User: This site mixes exposed hydrophobic side chains with charged ones and bare backbone. How can an antibody cover the greasy parts while satisfying the polar groups? The target is a RelE/StbE family mRNA interferase toxin from a type II toxin-antitoxin system of Candidatus Collierbacteria.

Target: MKITLSSKAERQYKSLGKAVQIITTKRIRDLGNGERIQEKKLSGYKDIFRTRVGDYRLVYKKTSTEVFIVLIGHRREIYRLLKDLF

Starting antibody Fv: VH: EVQLQQSGAELVKAGASVKLSCPASGLAYSDFFMHWVKQRPEQGLEWIGRIHTQLLVAKFDPKFQGKATITADTSSNTAYLQLSSLTSEDTAVYYCARSDEKTLAYWGQGTTLTVSS VL: DIQMTQSSSSFSVSLGDRVTITCKATEDIKKYLAWYQQKPGSAPRLLISGASTRQTGVPSRFSGSGSGKDYTLSITSLQTEDVATYYCQQSNKLPWTFGGGTKLEIK

This is the structural model for those sequences.
């Protein structure tokens, strides 16, 4: 699957500590390979999901052909980040 | 080069609905917001709302609740503004404008809507 | 909602003048402020972003400044092509809001 990061997610990724970047990169790669992961669909949005990366959350849009990474944020901030975006 | 070529002028009767389009060309990214801005004759600019063209999530000024609907078609890079229950208050020029995050850097030429009684 | 007030709706100006247009927000907008120029029959054009960042192709006689709630657009040595309406716009919070506009006219 094609993988694209939003401009905001790209900046958020760069600000992560190295260990979190490595885990996040693996999770994104697993999504792009179509591997089944533990994910939760966001209510009220078409094809938008979130999954855990340690204390962080990865929010993405997933279709049969593409994965678009929307946000990467700490669990304490992810709700506020979603609210600011939408 | 980014170009926003808006649909042509509309003359529509009061009470009807209209759907204005804003196809975008020259885009390298699908990760942007398309905004709609209203300008009544001899009046200032009024922000209606925006849609994220990849996520298809829209948000708009609450004062347009029930008046305006903003949609987009990702495959054609086109955003739409639908206005319902038209009145003379809706007679205006409607601009689409693209933002990366914080500014409206690219504007369409505007679509003139005239609502007749 | 954040309301944006431009103190004057119009100025009568002479060529070569220095013109200052002010814009006030109802709350701190953290320099998320843009200035647009609109000529009759045309769409607005972005001049200044981030309160003070001049866009490519905008003459150096245009400058923006300010912080908090208070912002200004300055035009030095006014030219005939600067006759237009100028709008400020905040992008700190949705809904984004515009000032009422300031029209420059040559006397």
């Amino acid at each position: 699957m094609k993988i694209t990061l939003s401009s905001k997610a790209e900046r958020q990724y760069k600000s992560l500590g190295k260990a979190v970047q490595i885990i996040t990169t693996k999770r994104i790669r697993d999504l792009g390979n179509g591997e089944r992961i533990q994910e939760k669909k966001l209510s009220g949005y078409k094809d938008i999901f979130r999954t855990r990366v340690g204390d962080y959350r990865l929010v993405y849009k997933k279709t049969s052909t593409e994965v678009f990474i929307v946000l990467i944020g700490h669990r304490r901030e992810i709700y506020r980040l979603l609210k600011d975006l939408f | 080069e980014v170009q926003l070529q808006q649909s042509g002028a509309e003359l529509v009767k009061a009470g009807a609905s209209v759907k204005l389009s804003c196809p975008a060309s020259g885009l390298a990214y699908s990760d942007f917001f398309m905004h709609w801005v209203k300008q009544r004759p001899e009046q200032g600019l009024e922000w209606i709302g925006r849609i994220h063209t990849q996520l298809l999530v829209a948000k708009f000024d609450p004062k347009f609740q029930g008046k305006a609907t903003i949609t987009a078609d990702t495959s054609s890079n086109t955003a739409y503004l639908q206005l319902s229950s038209l009145t003379s208050e809706d007679t205006a020029v409607y601009y689409c404008a693209r933002s990366d995050e914080k500014t409206l850097a690219y504007w369409g030429q505007g679509t003139t809507l005239t609502v007749s009684s | 909602d954040i309301q944006m007030t431009q103190s004057s709706s119009s100025f009568s100006v002479s060529l070569g003048d220095r013109v200052t247009i002010t814009c006030k927000a109802t709350e701190d907008i953290k320099k998320y402020l843009a200035w647009y120029q609109q000529k009759p029959g045309s769409a607005p054009r972005l001049l200044i972003s981030g309160a003070s960042t001049r866009q490519t192709g905008v003459p150096s006689r245009f400058s923006g400044s300010g912080s908090g709630k208070d912002y200004t657009l300055s035009i030095t040595s006014l030219q005939t092509e600067d006759v237009a309406t100028y709008y400020c716009q905040q992008s700190n919070k949705l809904p984004w809001t515009f000032g009422g506009g300031t029209k420059l006219e040559i006397k």

Model: All structures and binding changes here are computed, not measured. Numbering is sequential along each chain, and residues without a heavy-chain or light-chain label are the target's. Initially, heavy-chain CDR-H1 and CDR-H2 cover Phe68, Val70, Leu85 and Phe86, while heavy-chain Asp31 hydrogen-bonds to Ser7.

User: Heavy-chain His52 rests on Phe68, and light-chain Leu94 has no steady contact. Would heavy-chain H52Y with light-chain L94H leave binding unaffected?

Model: No, predicted binding rises, and this becomes the best design so far. The tyrosine packs against Leu85 and the new histidine against Asp84. Both may help cover the target's C-terminal end, but their contributions cannot be separated.

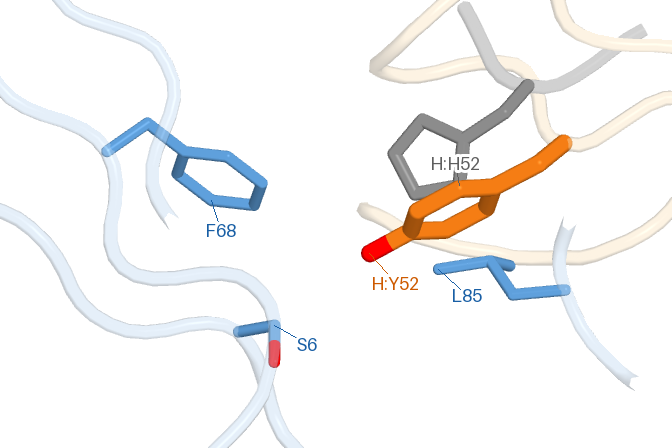
Heavy-chain H52Y near Phe68 and Leu85, with the old side chain gray, the new one orange and target residues blue. Only one of the repeated predictions is pictured each time, with dashes for its possible hydrogen bonds; the discussion ignores those that don't recur across predictions.

User: Heavy-chain Phe33 lies against Leu85, while heavy-chain Phe32 has no lasting contact. Does F32Y/F33Y reduce affinity?

Model: Yes, it sharply reduces predicted affinity. The mutant has no reliable pose. A hydroxyl may be unwelcome beside Leu85, though either change could be responsible.

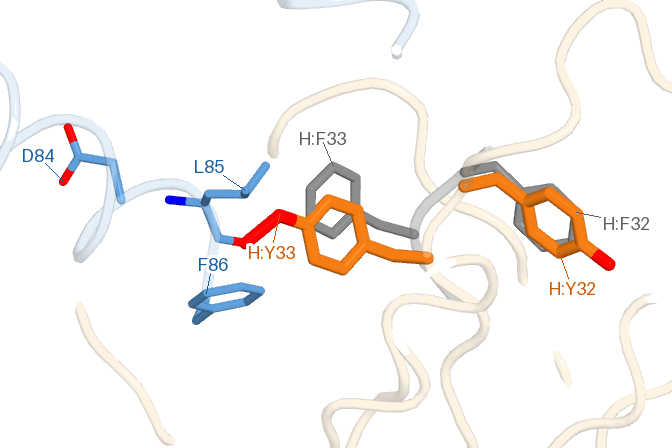
Heavy-chain F32Y/F33Y near Asp84, Leu85 and Phe86.

User: Heavy-chain Tyr52 touches Leu85, and heavy-chain Leu55 touches Lys61, Phe68, Val70 and Phe86. Does Y52L/L55I lower affinity?

Model: No, computed affinity seems steady, and the changes are not kept. The leucine still meets Leu85, while the isoleucine retains its predecessor's partners and adds Ile48. Hydrophobic bulk appears sufficient here.

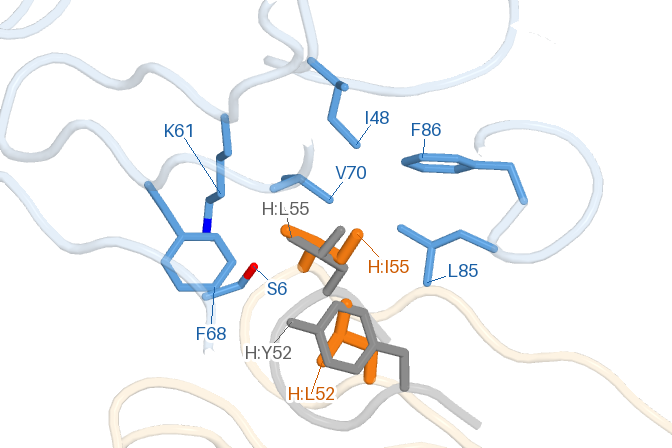
Heavy-chain Y52L/L55I near Ile48, Phe68 and Leu85.

User: Heavy-chain Tyr29, in CDR-H1, has no steady partner. Is Y29R likely to strengthen binding?

Model: Yes, a gain is predicted, making this the best design so far. The arginine hydrogen-bonds to Ser7 and the Leu5 backbone and forms a salt bridge with Glu10. Its long, charged side chain probably suits this polar edge. Heavy-chain Lys102 also gains a salt bridge with Asp84.

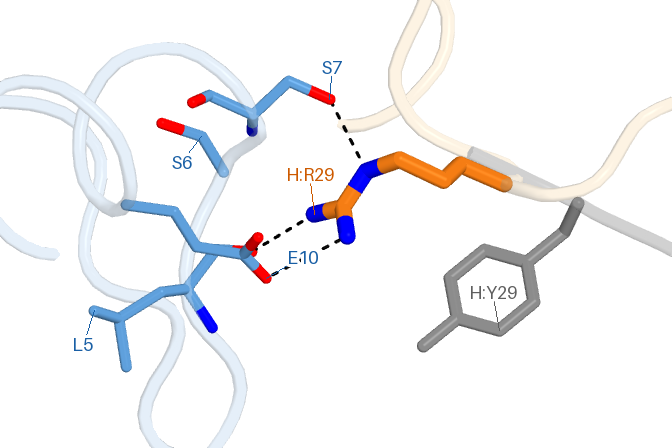
Heavy-chain Y29R near Leu5, Ser7 and Glu10, with the old binder laid onto the new pose.

User: Besides that lysine, light-chain His94 grazes Asp84. True or false: heavy-chain K102N with light-chain H94N binds less tightly than the best design so far.

Model: True, it is predicted to bind far less tightly. Heavy-chain Asn102 finds no stable partner, and light-chain Asn94 only brushes Phe86. Giving up both contacts with Asp84 may explain the loss.

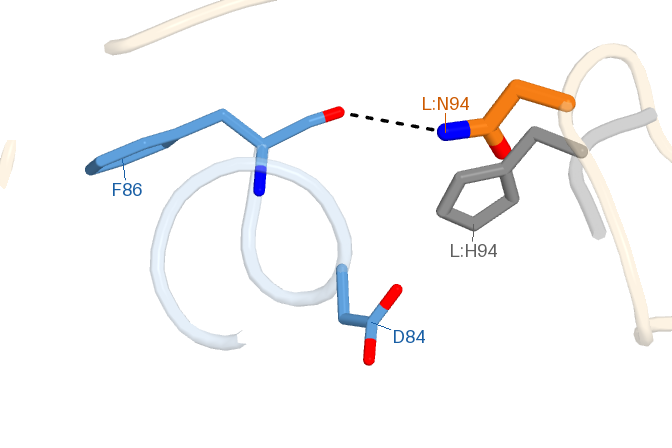
Light-chain H94N near Asp84 and Phe86.

User: Heavy-chain Arg29 holds Leu5, Ser7 and Glu10, and heavy-chain Lys59 meets Phe86 and the Lys83 backbone. What's the likely effect of R29P/K59H?

Model: Likely a large loss in binding. No dependable pose emerges. Proline cannot donate hydrogen bonds and histidine is shorter than lysine, so both ends of the interface may suffer.

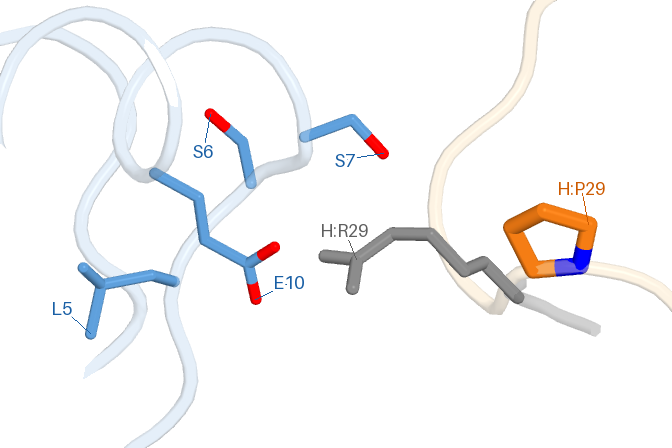
Heavy-chain R29P near Leu5, Ser7 and Glu10.

User: Would heavy-chain F33G, removing the ring that lies on Leu85, leave binding unaffected?

Model: No, predicted binding drops steeply. Glycine makes no steady contact, heavy-chain Tyr52 loses a contact with Phe68, and heavy-chain Arg29 loses its bond to Leu5. The ring probably supports the surrounding interface as well as covering Leu85.

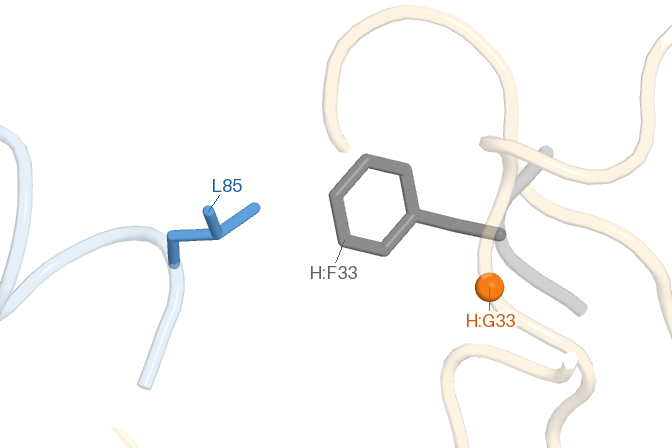
Heavy-chain F33G near Leu85.

User: Heavy-chain Glu101, in CDR-H3, forms a salt bridge with Arg11. Does E101D reduce affinity?

Model: No, it leaves predicted affinity about as it is, and is not kept. The shorter aspartate loses steady contact, suggesting that this bridge contributes little.

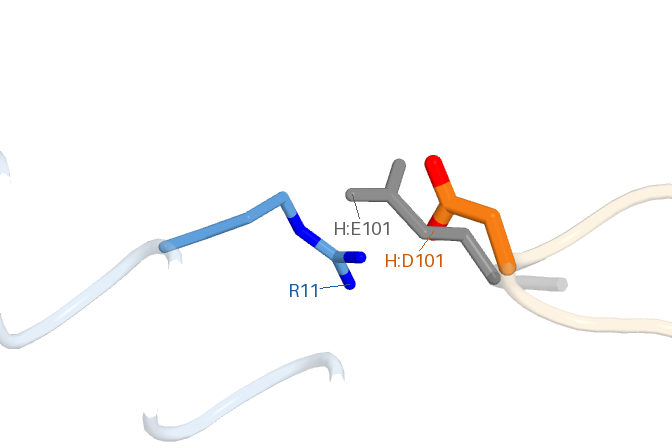
Heavy-chain E101D near Arg11.

User: Heavy-chain Tyr52 sits against Phe68 and Leu85 in the best design so far. Does Y52N weaken affinity?

Model: Yes, modelled affinity seems to fall a long way. The pose becomes uncertain. A small polar amide is probably a poor cover for these two hydrophobic residues.

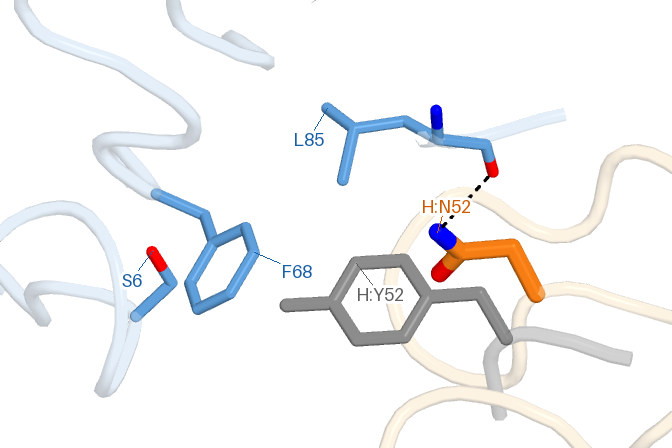
Heavy-chain Y52N near Phe68 and Leu85.

User: Is heavy-chain Y52R/L55I, replacing that tyrosine and the leucine on Lys61, Phe68, Val70 and Phe86, likely to strengthen binding?

Model: No, it is predicted to weaken it. The arginine only skims its neighbours, the isoleucine reaches Ile48 but misses Val70 and Phe86, and CDR-H1 loses contacts with Ser6, Ser7 and Glu10. Since L55I was tolerated alongside Y52L, a charge in this greasy patch is the likelier problem.

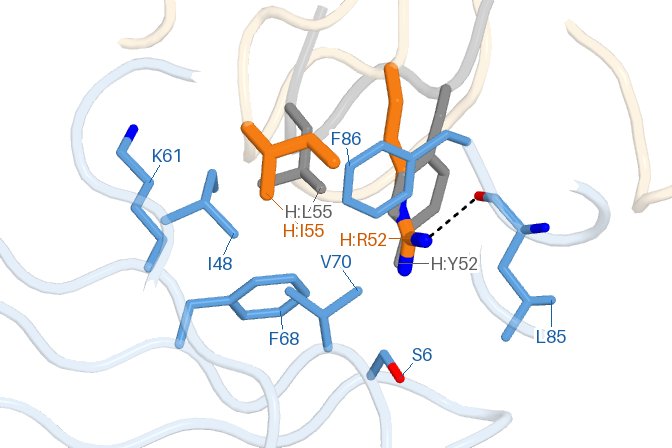
Heavy-chain Y52R/L55I near Phe68, Val70 and Leu85.

User: True or false: heavy-chain Y52S/L55F, changing the same two residues over the hydrophobic patch, binds less tightly than the best design so far.

Model: True, predicted binding is much weaker. There is no trustworthy pose to inspect. Serine may leave Leu85 poorly covered, or phenylalanine may crowd its neighbours.

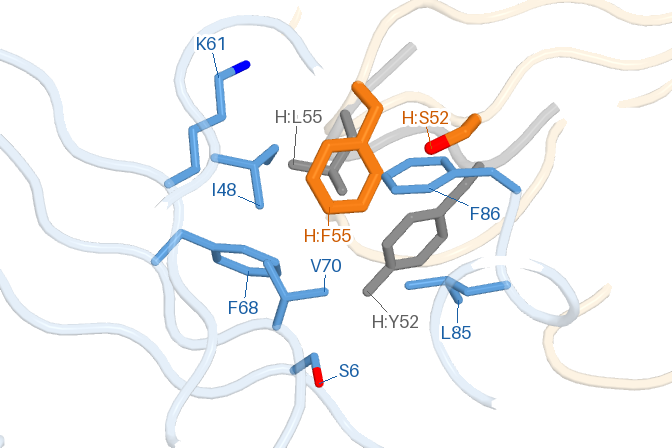
Heavy-chain Y52S/L55F near Phe68, Leu85 and Phe86.

User: Heavy-chain Arg29 bonds to Leu5, Ser7 and Glu10, heavy-chain Gln54 rests on Phe68, and heavy-chain Asp100 grazes Arg11. What's the likely effect of R29K/Q54E/D100P?

Model: Likely a severe loss in binding. The pose is unresolved. Lysine offers fewer hydrogen bonds, glutamate brings charge beside Phe68, and proline constrains CDR-H3; any could contribute.

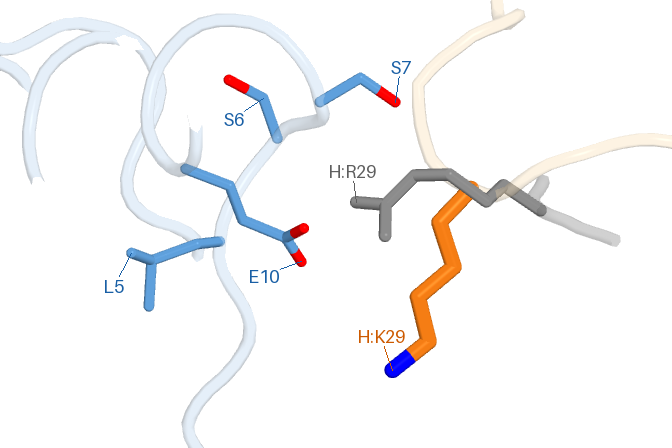
Heavy-chain R29K near Leu5, Ser7 and Glu10, with the mutant laid onto the earlier design's pose.

User: Heavy-chain Ala58 in CDR-H2 and heavy-chain Thr103 in CDR-H3 make no steady target contact. Would A58T/T103P leave binding unaffected?

Model: No, computed binding rises, and this is now the best design so far. Neither new residue holds the target, and heavy-chain Lys102 loses its bridge to Asp84. The contacts do not explain the gain; loop shape might.

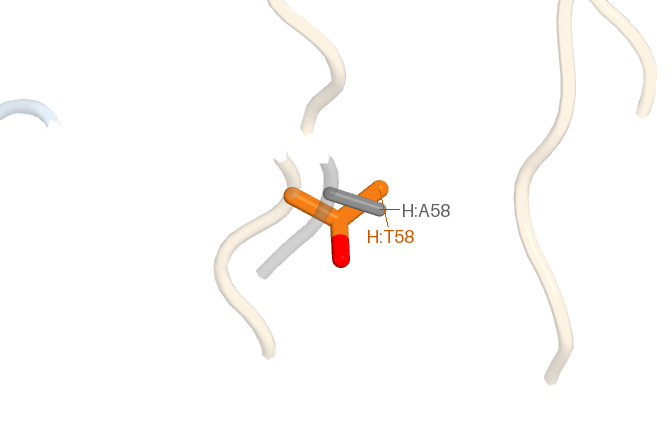
Heavy-chain A58T, with no target residue close enough to draw.

User: Heavy-chain Glu101 now packs against Arg11, while light-chain Tyr32 has no stable partner. Does heavy-chain E101D with light-chain Y32Q reduce affinity?

Model: No, predicted affinity stays about level, and neither change is carried forward. The aspartate still touches Arg11 and the glutamine finds no partner. Either acid appears acceptable here.

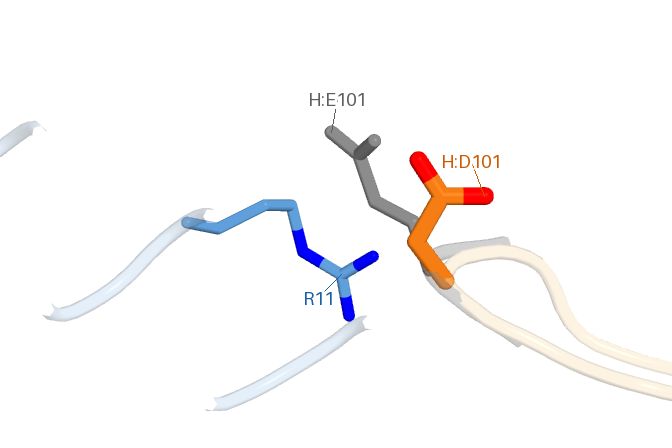
Heavy-chain E101D near Arg11.

User: Heavy-chain Phe33 touches Leu85, and heavy-chain Val57 touches Leu85 and Phe86. Does F33N/V57T lower affinity?

Model: Yes, predicted affinity seems to decrease greatly. The threonine keeps Phe86 and hydrogen-bonds to the Leu85 backbone, but the asparagine loses contact, and heavy-chain Asp100 loses a bridge to Arg11. As with F33G, the missing ring is a plausible cause.

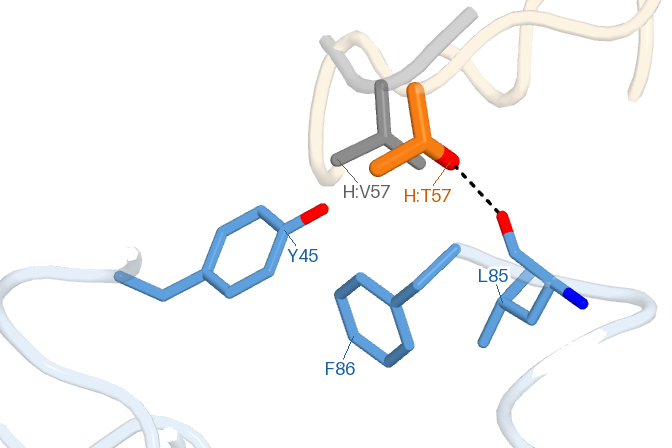
Heavy-chain F33N/V57T, shown at position 57 near Tyr45, Leu85 and Phe86.

User: Heavy-chain Tyr52 still covers Phe68 and Leu85, and heavy-chain Leu55 covers Lys61, Phe68, Val70 and Phe86. Is Y52T/L55M likely to strengthen binding?

Model: No, it is expected to weaken it markedly. No convincing pose forms. The result fits the other small polar replacements of this tyrosine, although methionine may share the blame.

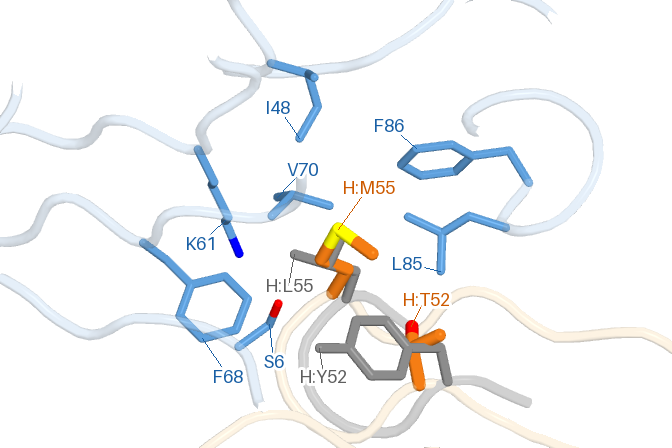
Heavy-chain Y52T/L55M near Phe68, Val70 and Leu85.

User: Heavy-chain Thr53, heavy-chain Ser99 and light-chain Trp96 lack steady target contacts. True or false: heavy-chain T53M/S99A with light-chain W96F binds less tightly than the best design so far.

Model: False; it is predicted to bind more tightly and takes over as the best design so far. None of the new residues gains a steady contact. Heavy-chain Lys102 regains Asp84, while heavy-chain Arg29 lets go of Ser7 and Glu10. That trade does not clearly explain the gain, which may reflect packing within the antibody.

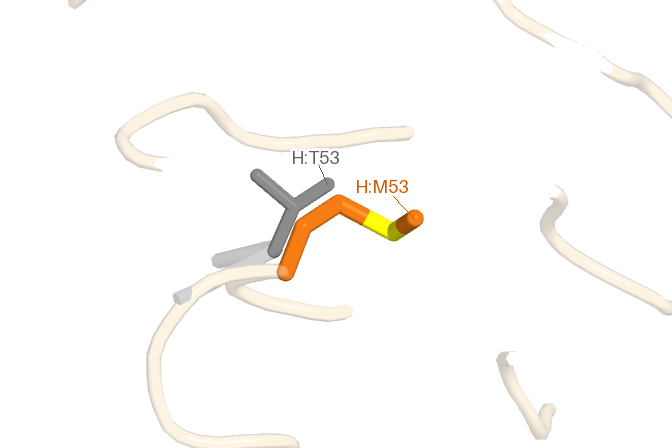
Heavy-chain T53M, with no target residue close enough to draw.

User: Here heavy-chain Tyr52 touches Leu85, and heavy-chain Glu101 forms salt bridges with Lys8 and Arg11. What's the likely effect of Y52W/E101G?

Model: Likely a large loss in binding. Tryptophan reaches Phe68, Val70, Leu85 and Phe86, but glycine gives up both bridges. Lost charge, a floppier loop or an oversized ring could outweigh the wider coverage.

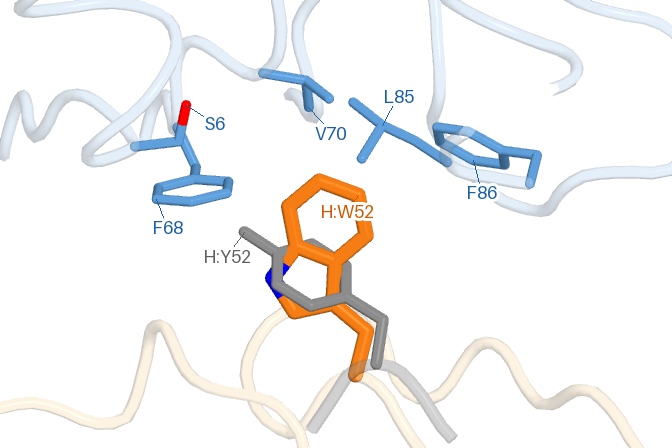
Heavy-chain Y52W near Phe68, Val70, Leu85 and Phe86.

User: Which design is best overall?

Model: The one carrying heavy-chain Y29R/H52Y/T53M/A58T/S99A/T103P and light-chain L94H/W96F. It has a confidently modelled interface and is predicted to bind far better than the start.

Final design: VH: EVQLQQSGAELVKAGASVKLSCPASGLARSDFFMHWVKQRPEQGLEWIGRIYMQLLVTKFDPKFQGKATITADTSSNTAYLQLSSLTSEDTAVYYCARADEKPLAYWGQGTTLTVSS VL: DIQMTQSSSSFSVSLGDRVTITCKATEDIKKYLAWYQQKPGSAPRLLISGASTRQTGVPSRFSGSGSGKDYTLSITSLQTEDVATYYCQQSNKHPFTFGGGTKLEIK

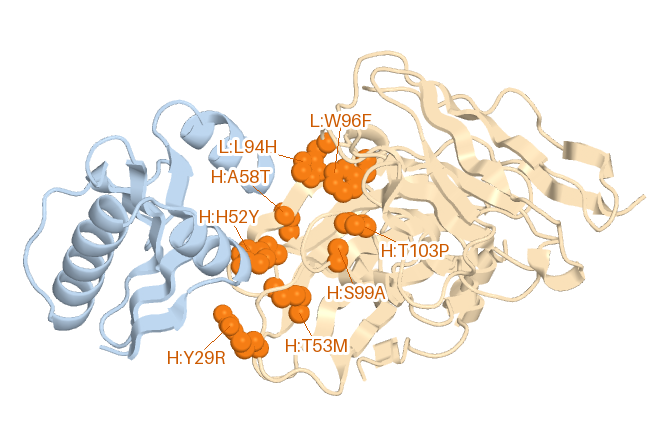
The final complex, with the target pale blue, the binder pale orange and side chains that differ from the start as orange spheres.

User: What does this target want from a binder?

Model: The predictions favor hydrophobic cover for Phe68, Val70, Leu85 and Phe86. On the heavy chain, that means phenylalanine at 33, tyrosine or perhaps leucine at 52, leucine or perhaps isoleucine at 55, and valine at 57.

Around that core, they favor heavy-chain Arg29 and Asp31 toward Leu5 and Ser7, and heavy-chain Arg50 and Lys59 toward the target's C-terminal backbone. An acid at heavy-chain 101 faces Lys8 and Arg11, while heavy-chain Lys102 and light-chain His94 meet Asp84. Individual salt bridges appear dispensable, and changes outside direct contact can help.

They disfavor losing the ring at heavy-chain 33, placing small polar or charged side chains at heavy-chain 52, and removing both partners of Asp84 together.